Shaping a minibinder against a universal stress protein

A surface that mixes nonpolar side chains with polar and charged loops poses a chemical problem: a binder must shield the greasy parts from water without burying polar groups unpartnered. The surface here belongs to a universal stress protein from Halobacteriales.

The target sequence, possibly one domain of the protein: MRQTSDVDIVVATDGSEAASRGVDHALAIAETWDATVHALTVVPVPDDHATALPSAGREQADRRGQTLVLSVAARALDRDLCAETAVRYGRPHRVIASYADEVGANLIVLGGRENADYQGSMASRVAMATDRNVAPM

The starting design, a 66-residue minibinder: SLLELSKNPAKFLGRLTEIYVEEVRRLRADPRATPEDERDYVDVMRRFFVRNFGEEVWEEVRRLAQ

A model of the two together, with the target as the first chain:
Amino acid sequence: MRQTSDVDIVVATDGSEAASRGVDHALAIAETWDATVHALTVVPVPDDHATALPSAGREQADRRGQTLVLSVAARALDRDLCAETAVRYGRPHRVIASYADEVGANLIVLGGRENADYQGSMASRVAMATDRNVAPM
Amino acid sequence: SLLELSKNPAKFLGRLTEIYVEEVRRLRADPRATPEDERDYVDVMRRFFVRNFGEEVWEEVRRLAQ
């Protein structure tokens, strides 16, 4: 059955309460399509050199990021969906767009409103960085 | 188009419309949200709706959020 619905959805989450609503929306859509869910979180850093972080800070960020994306994957698996996870470092809008290209995403769902000043700007920046469908939720 | 992936395009449109209306209302009600937050959200969703459903559908969706 996968061949007739080879659909990939990227769900980008920052772990906030607002992002949880976006994840719920993304999972509901994924069920409709029998899509593979790609749970992504981005650890924001000033540059793309994650190794510039102190060793302890990197390990903590990795652990926190894995907890976030594994939680989303578990919810996808509970709905009988295939799931993949990723923790990436960099500027969120660039990383989200690049990751979506990597997995061939049909849809990018953005969750998270940790900083209200970034919410609309993030969606716009991701949408300008990719030709793929972007749905802030 | 995302419509080709959906087994029920009307349900898909209905759900997306509800998400859009709810998010616009939430942005307007949030004292921390800026006018740019709403403008950027609306611009991204307009592109989404026009691309996948067409201009006439987007005009109806936009009206429902007023």

Every structure and outcome below is a computed view of the interface, and none is a laboratory measurement. Each round alters the incumbent, meaning the best design so far.

In round one, glutamine in place of Asn52 is predicted to disfavor complex formation. The asparagine, on the binder's second helix, hydrogen-bonds to target Asn133, whereas the variant cannot be placed reliably. Glutamine carries the same amide one carbon farther out, so reach may matter here. Asn52 stays.

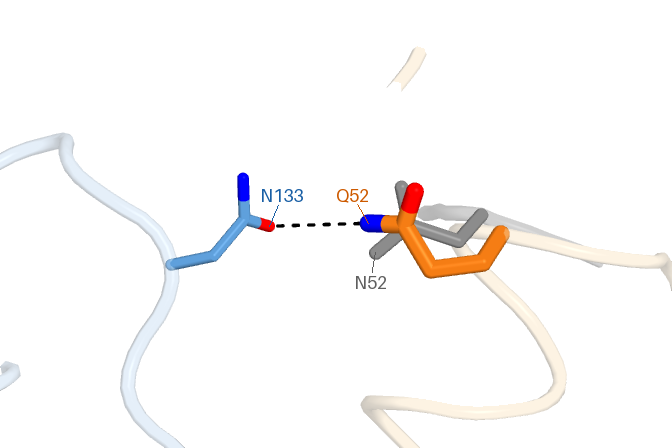
Glutamine in place of Asn52 near target Asn133, with the old side chain gray, the new one orange and the target blue. Each close-up shows one of several predicted models, with close polar atoms joined by dashes; a bond that most other predictions lack is treated as absent in the text.

With tyrosine in place of Glu23, the binder is predicted to grip the target better. The glutamate, on the first helix, has no lasting partner. Tyrosine lies against target Gln119 and Met137 and hydrogen-bonds to Gln119, plausibly because a ring tipped with a hydroxyl suits this partly polar patch. Tyr23 joins the incumbent.

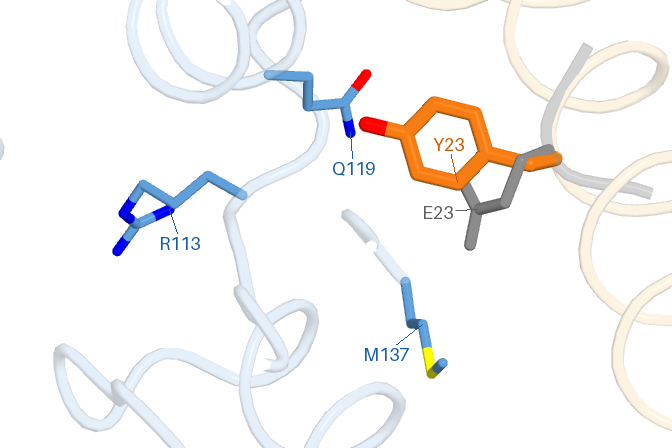
Tyrosine in place of Glu23, with target Arg113, Gln119 and Met137.

Consider glutamate in place of Asp37, which tends to worsen modelled binding. This second-helix aspartate touches target Ala116 and sits near the like charge of Asp117. Glutamate instead forms a salt bridge with target Arg113 and meets Tyr118, while binder Asp40 loses target Gly120. The exchange looks attractive, so the contacts do not readily explain the result. The incumbent stands.

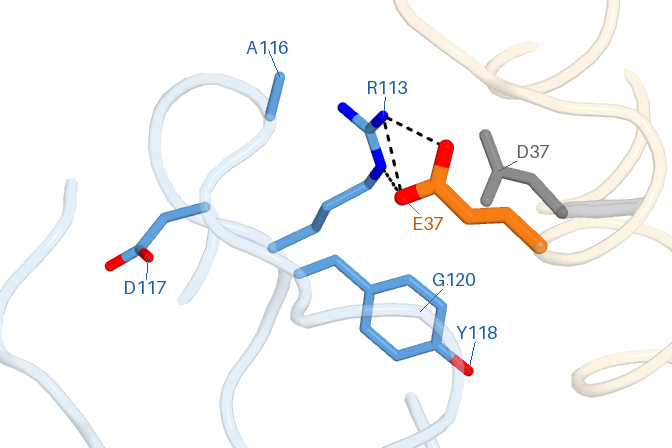
Glutamate in place of Asp37, with target Arg113, Ala116, Asp117 and Tyr118.

Tyrosine in place of Arg26, when put into the incumbent, shifts predicted binding sharply for the worse. The first-helix arginine rests against target Arg21 despite their shared charge, and the variant finds no dependable position. Arginines can stack, and a stiffer ring may not reproduce that fit. Arg26 is kept.

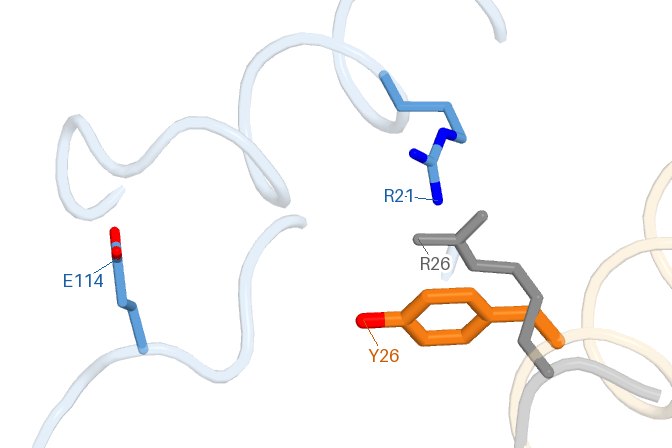
Tyrosine in place of Arg26, with target Arg21 and Glu114.

Under the substitution of leucine in place of Met45, computed binding is far worse. From the second helix, methionine covers Ala135 and Pro136 on a target strand; with leucine, the arrangement of the complex is uncertain. Both are nonpolar, which suggests that methionine's long, unbranched shape matters. Met45 remains.

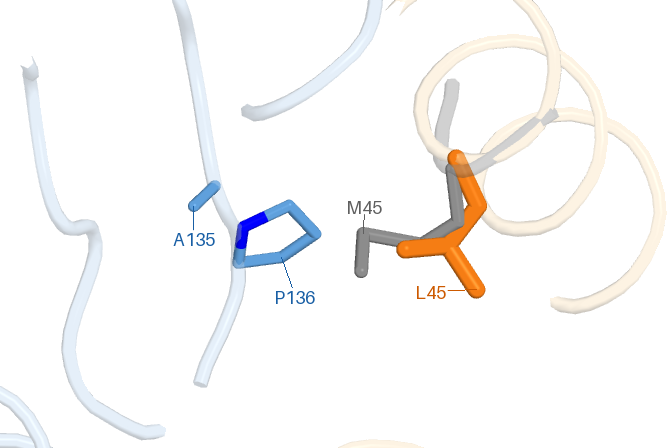
Leucine in place of Met45, with target Ala135 and Pro136.

For valine in place of Phe48, the direction of predicted binding is downward. The second-helix ring spans target Leu107, Asn133 and Ala135, while valine only grazes Asn133 and Val134, probably being too short to fill the space. Elsewhere, binder Ser6 replaces Leu5 against target Trp33, and binder Asp40 gains target Ser124. Phe48 is retained.

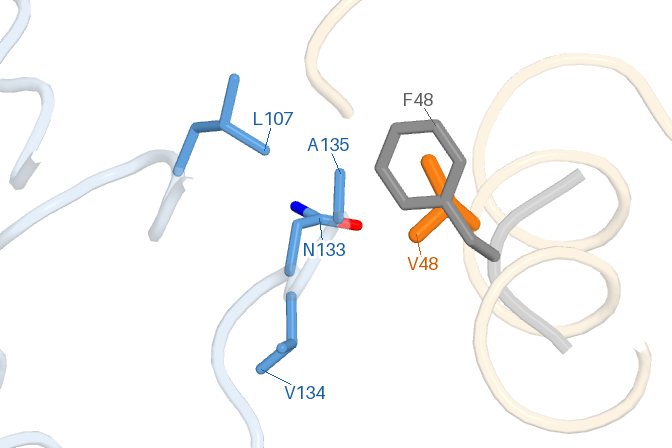
Valine in place of Phe48, with target Leu107, Asn133, Val134 and Ala135.

In round seven, methionine in place of Arg15 is expected to favor complex formation. Arginine on the first helix hardly reaches target Ala28 and Ile29, but methionine settles onto both. This nonpolar patch presumably prefers an uncharged neighbor. Binder Tyr23 also gains a hydrogen bond to the backbone of target Gln119. Met15 is carried forward.

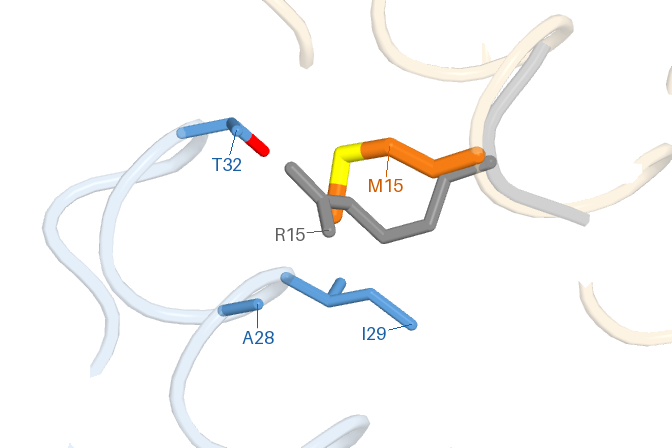
Methionine in place of Arg15, with target Ala28, Ile29 and Thr32.

With arginine in place of Leu2, tyrosine in place of Phe12 and alanine in place of Met45, the binder's modelled grip is far worse. In the incumbent, loop residue Leu2 meets target Trp33, Asn106 and Asn133, first-helix Phe12 meets target Ile29 and Trp33, and Met45 covers the target strand. The variant has no trustworthy placement. Added charge, an added hydroxyl or lost bulk could each disturb packing, but their effects cannot be separated. All are dropped.

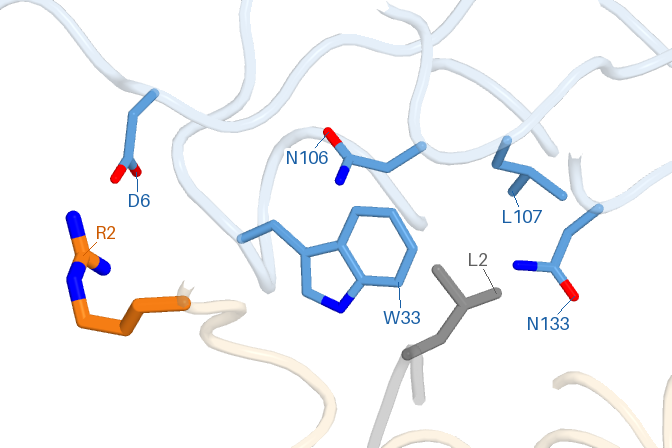
Arginine in place of Leu2, laid onto the earlier design's pose, with target Trp33, Asn106 and Asn133.

Consider phenylalanine in place of Tyr41, which greatly worsens predicted binding. Either ring reaches from the second helix to target Pro136. Without the hydroxyl, however, binder Tyr23 and Leu27 lose target Tyr118, and Tyr23 loses its hydrogen bond to the target's Gln119 backbone. The hydroxyl may therefore help seat the wider interface. Tyr41 stays.

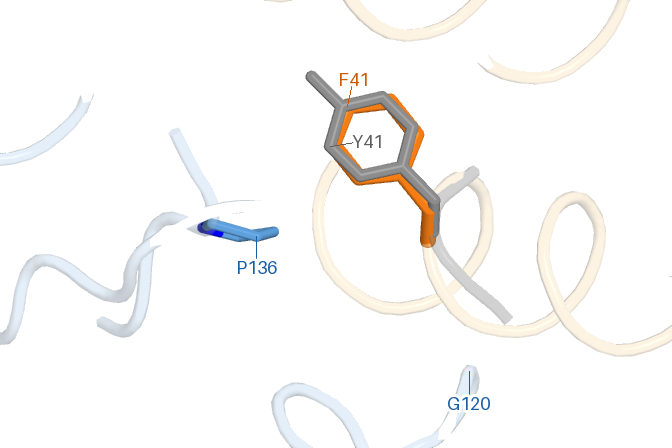
Phenylalanine in place of Tyr41, with target Gly120 and Pro136.

Methionine in place of Leu5, proline in place of Ser6 and tyrosine in place of Lys7, put together into the incumbent, shift computed binding very unfavorably. In this binder loop, methionine keeps leucine's contacts with target Val7 and Asn106, proline loses serine's faint touch on target Trp33, and tyrosine lies on Trp33 whereas lysine skims target Thr32. Binder Asp40 gains target Ser121. These contacts do not explain so large a decline, and the variant is discarded.

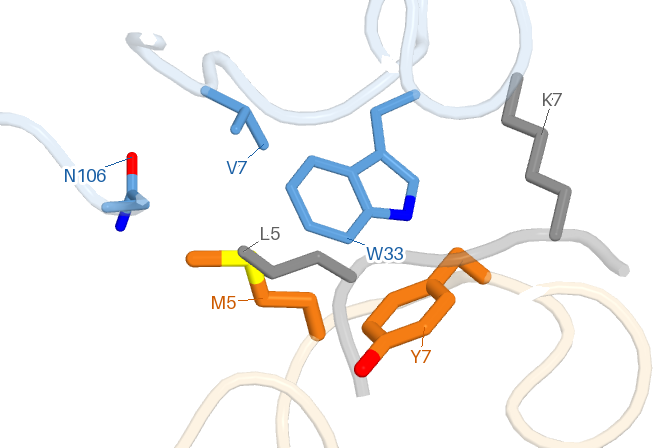
Methionine in place of Leu5 and tyrosine in place of Lys7, with target Val7, Trp33 and Asn106.

Under the substitution of valine in place of Tyr41, expected binding is far worse. Tyrosine leans on target Pro136, while the valine variant has no well-defined position. Valine lacks both ring and hydroxyl, and together with the phenylalanine result this suggests that nonpolar character alone is insufficient. The incumbent is unchanged.

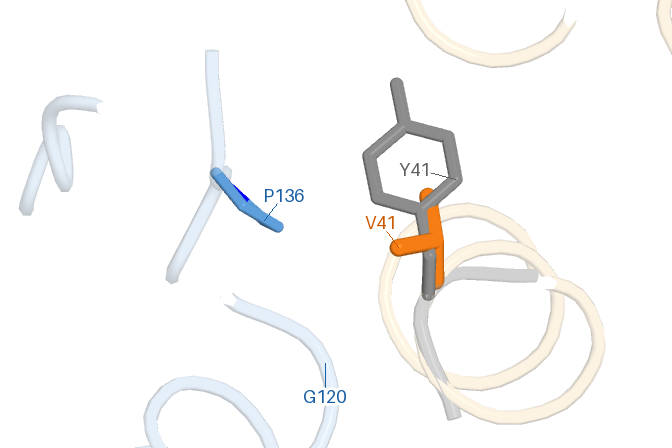
Valine in place of Tyr41, laid onto the earlier design's pose, with target Gly120 and Pro136.

For glutamate in place of Leu5, glutamine in place of Arg26 and aspartate in place of Val44, predicted binding heads steeply downward. Beforehand, Leu5 touches target Val7 and Asn106, Arg26 touches target Arg21, and second-helix Val44 touches target Ala123 and Pro136. Afterward, no reliable complex emerges. Burying carboxylates is a plausible cost, though no single substitution can be blamed. None is kept.

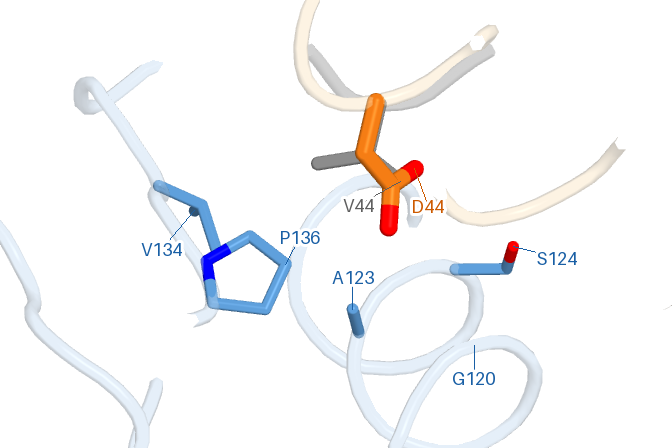
Aspartate in place of Val44, laid onto the earlier design's pose, with target Ala123, Ser124 and Pro136.

In round thirteen, glutamate in place of Asp30 is predicted to leave complex formation about the same. The longer loop side chain turns a glancing contact with target Tyr118 into a fuller one. Perhaps offsetting this, binder Ala33 loses that tyrosine and binder Phe12 loses target Ile29. Asp30 remains.

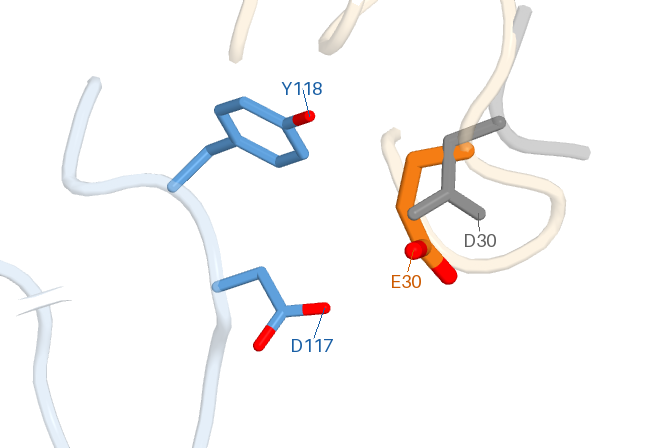
Glutamate in place of Asp30, with target Asp117 and Tyr118.

With methionine in place of Leu16, the binder is expected to grip better. Leucine on the first helix merely brushes target Ile29 and Met137. Methionine nestles against Met137, probably thanks to its longer reach, although binder Phe48 loses target Leu107. Met16 enters the incumbent.

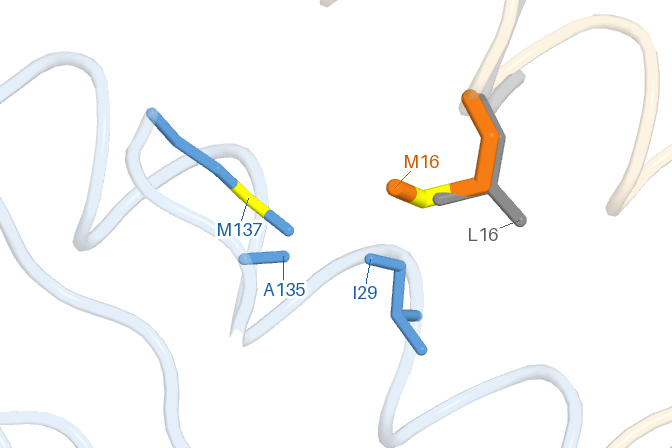
Methionine in place of Leu16, with target Ile29, Ala135 and Met137.

Consider glutamate in place of each of Lys11, Asp37 and Arg39, which tends to improve modelled binding. On the first helix, Glu11 touches target Thr32 more lightly than lysine does. On the second, position 39 has no steady partner either way, while position 37 trades target Tyr118 for packing and a salt bridge with target Arg113. That arginine also gains a contact with binder Leu27 and a salt bridge with binder Asp30. This network may help, but Glu37 alone fares worse in round three's design, so credit belongs to the combination. All three are adopted.

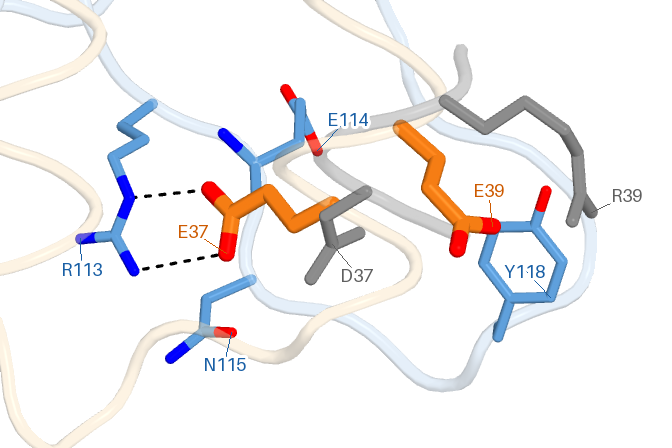
Glutamate in place of Asp37 and Arg39, with target Arg113, Glu114, Asn115 and Tyr118.

Arginine in place of Glu37, when put into the incumbent, shifts predicted binding far for the worse. The reversed charge pairs with target Glu114 instead of Arg113. Binder Leu27 also loses Arg113, and binder Leu5 and Ser6 lose their packing and hydrogen bond, respectively, with target Trp33. One salt bridge apparently cannot stand in for another. Glu37 stays.

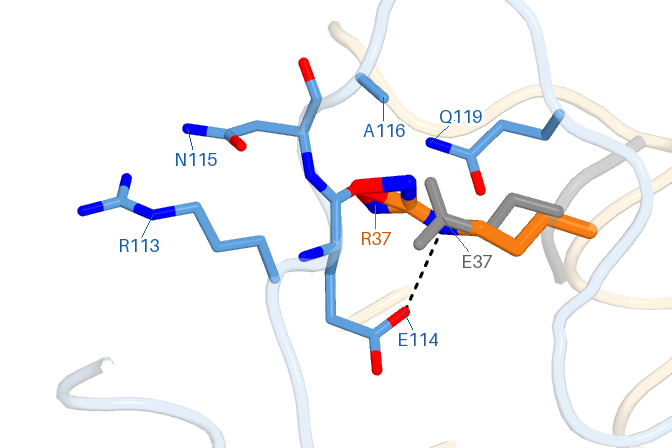
Arginine in place of Glu37, with target Arg113 and Glu114.

The best design overall carries Glu11, Met15, Met16, Tyr23, Glu37 and Glu39. It is predicted to bind far better than the start, with a confidently modelled interface.

Its sequence: SLLELSKNPAEFLGMMTEIYVEYVRRLRADPRATPEEEEDYVDVMRRFFVRNFGEEVWEEVRRLAQ

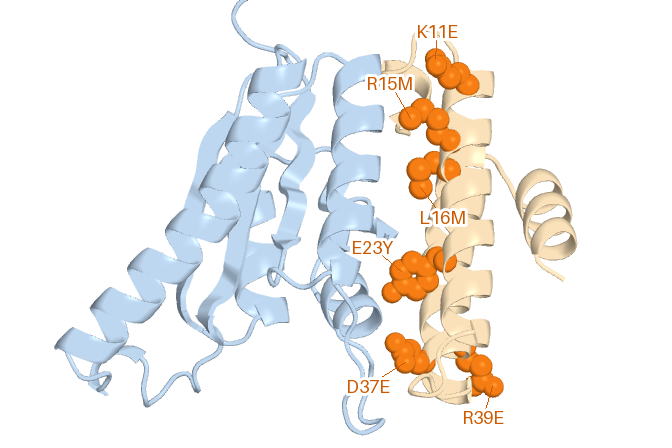
The final complex, with the target pale blue, the binder pale orange and side chains that differ from the start as orange spheres.

The predictions favor a closely fitted nonpolar core. On the binder, that means Leu2, Leu5 and Phe12 around target Trp33, and Val44, Met45 and Phe48 along the target's Asn133 to Pro136 stretch, although only Met45 and Phe48 are tested singly. Flexible methionines suit binder positions 15 and 16, facing target Ala28, Ile29 and Met137. Tyrosine suits positions 23 and 41, and in the final model Tyr41 hydrogen-bonds to the backbone of target Pro136.

Around that core, the predictions favor a binder with a short amide at 52, arginine at 26, and acids at 30 and 37 facing target Arg113, with Glu37 supported only alongside Glu11 and Glu39. They argue against shrinking Phe48, branching Met45, removing the Tyr41 hydroxyl, lengthening Asn52 or making position 37 positive.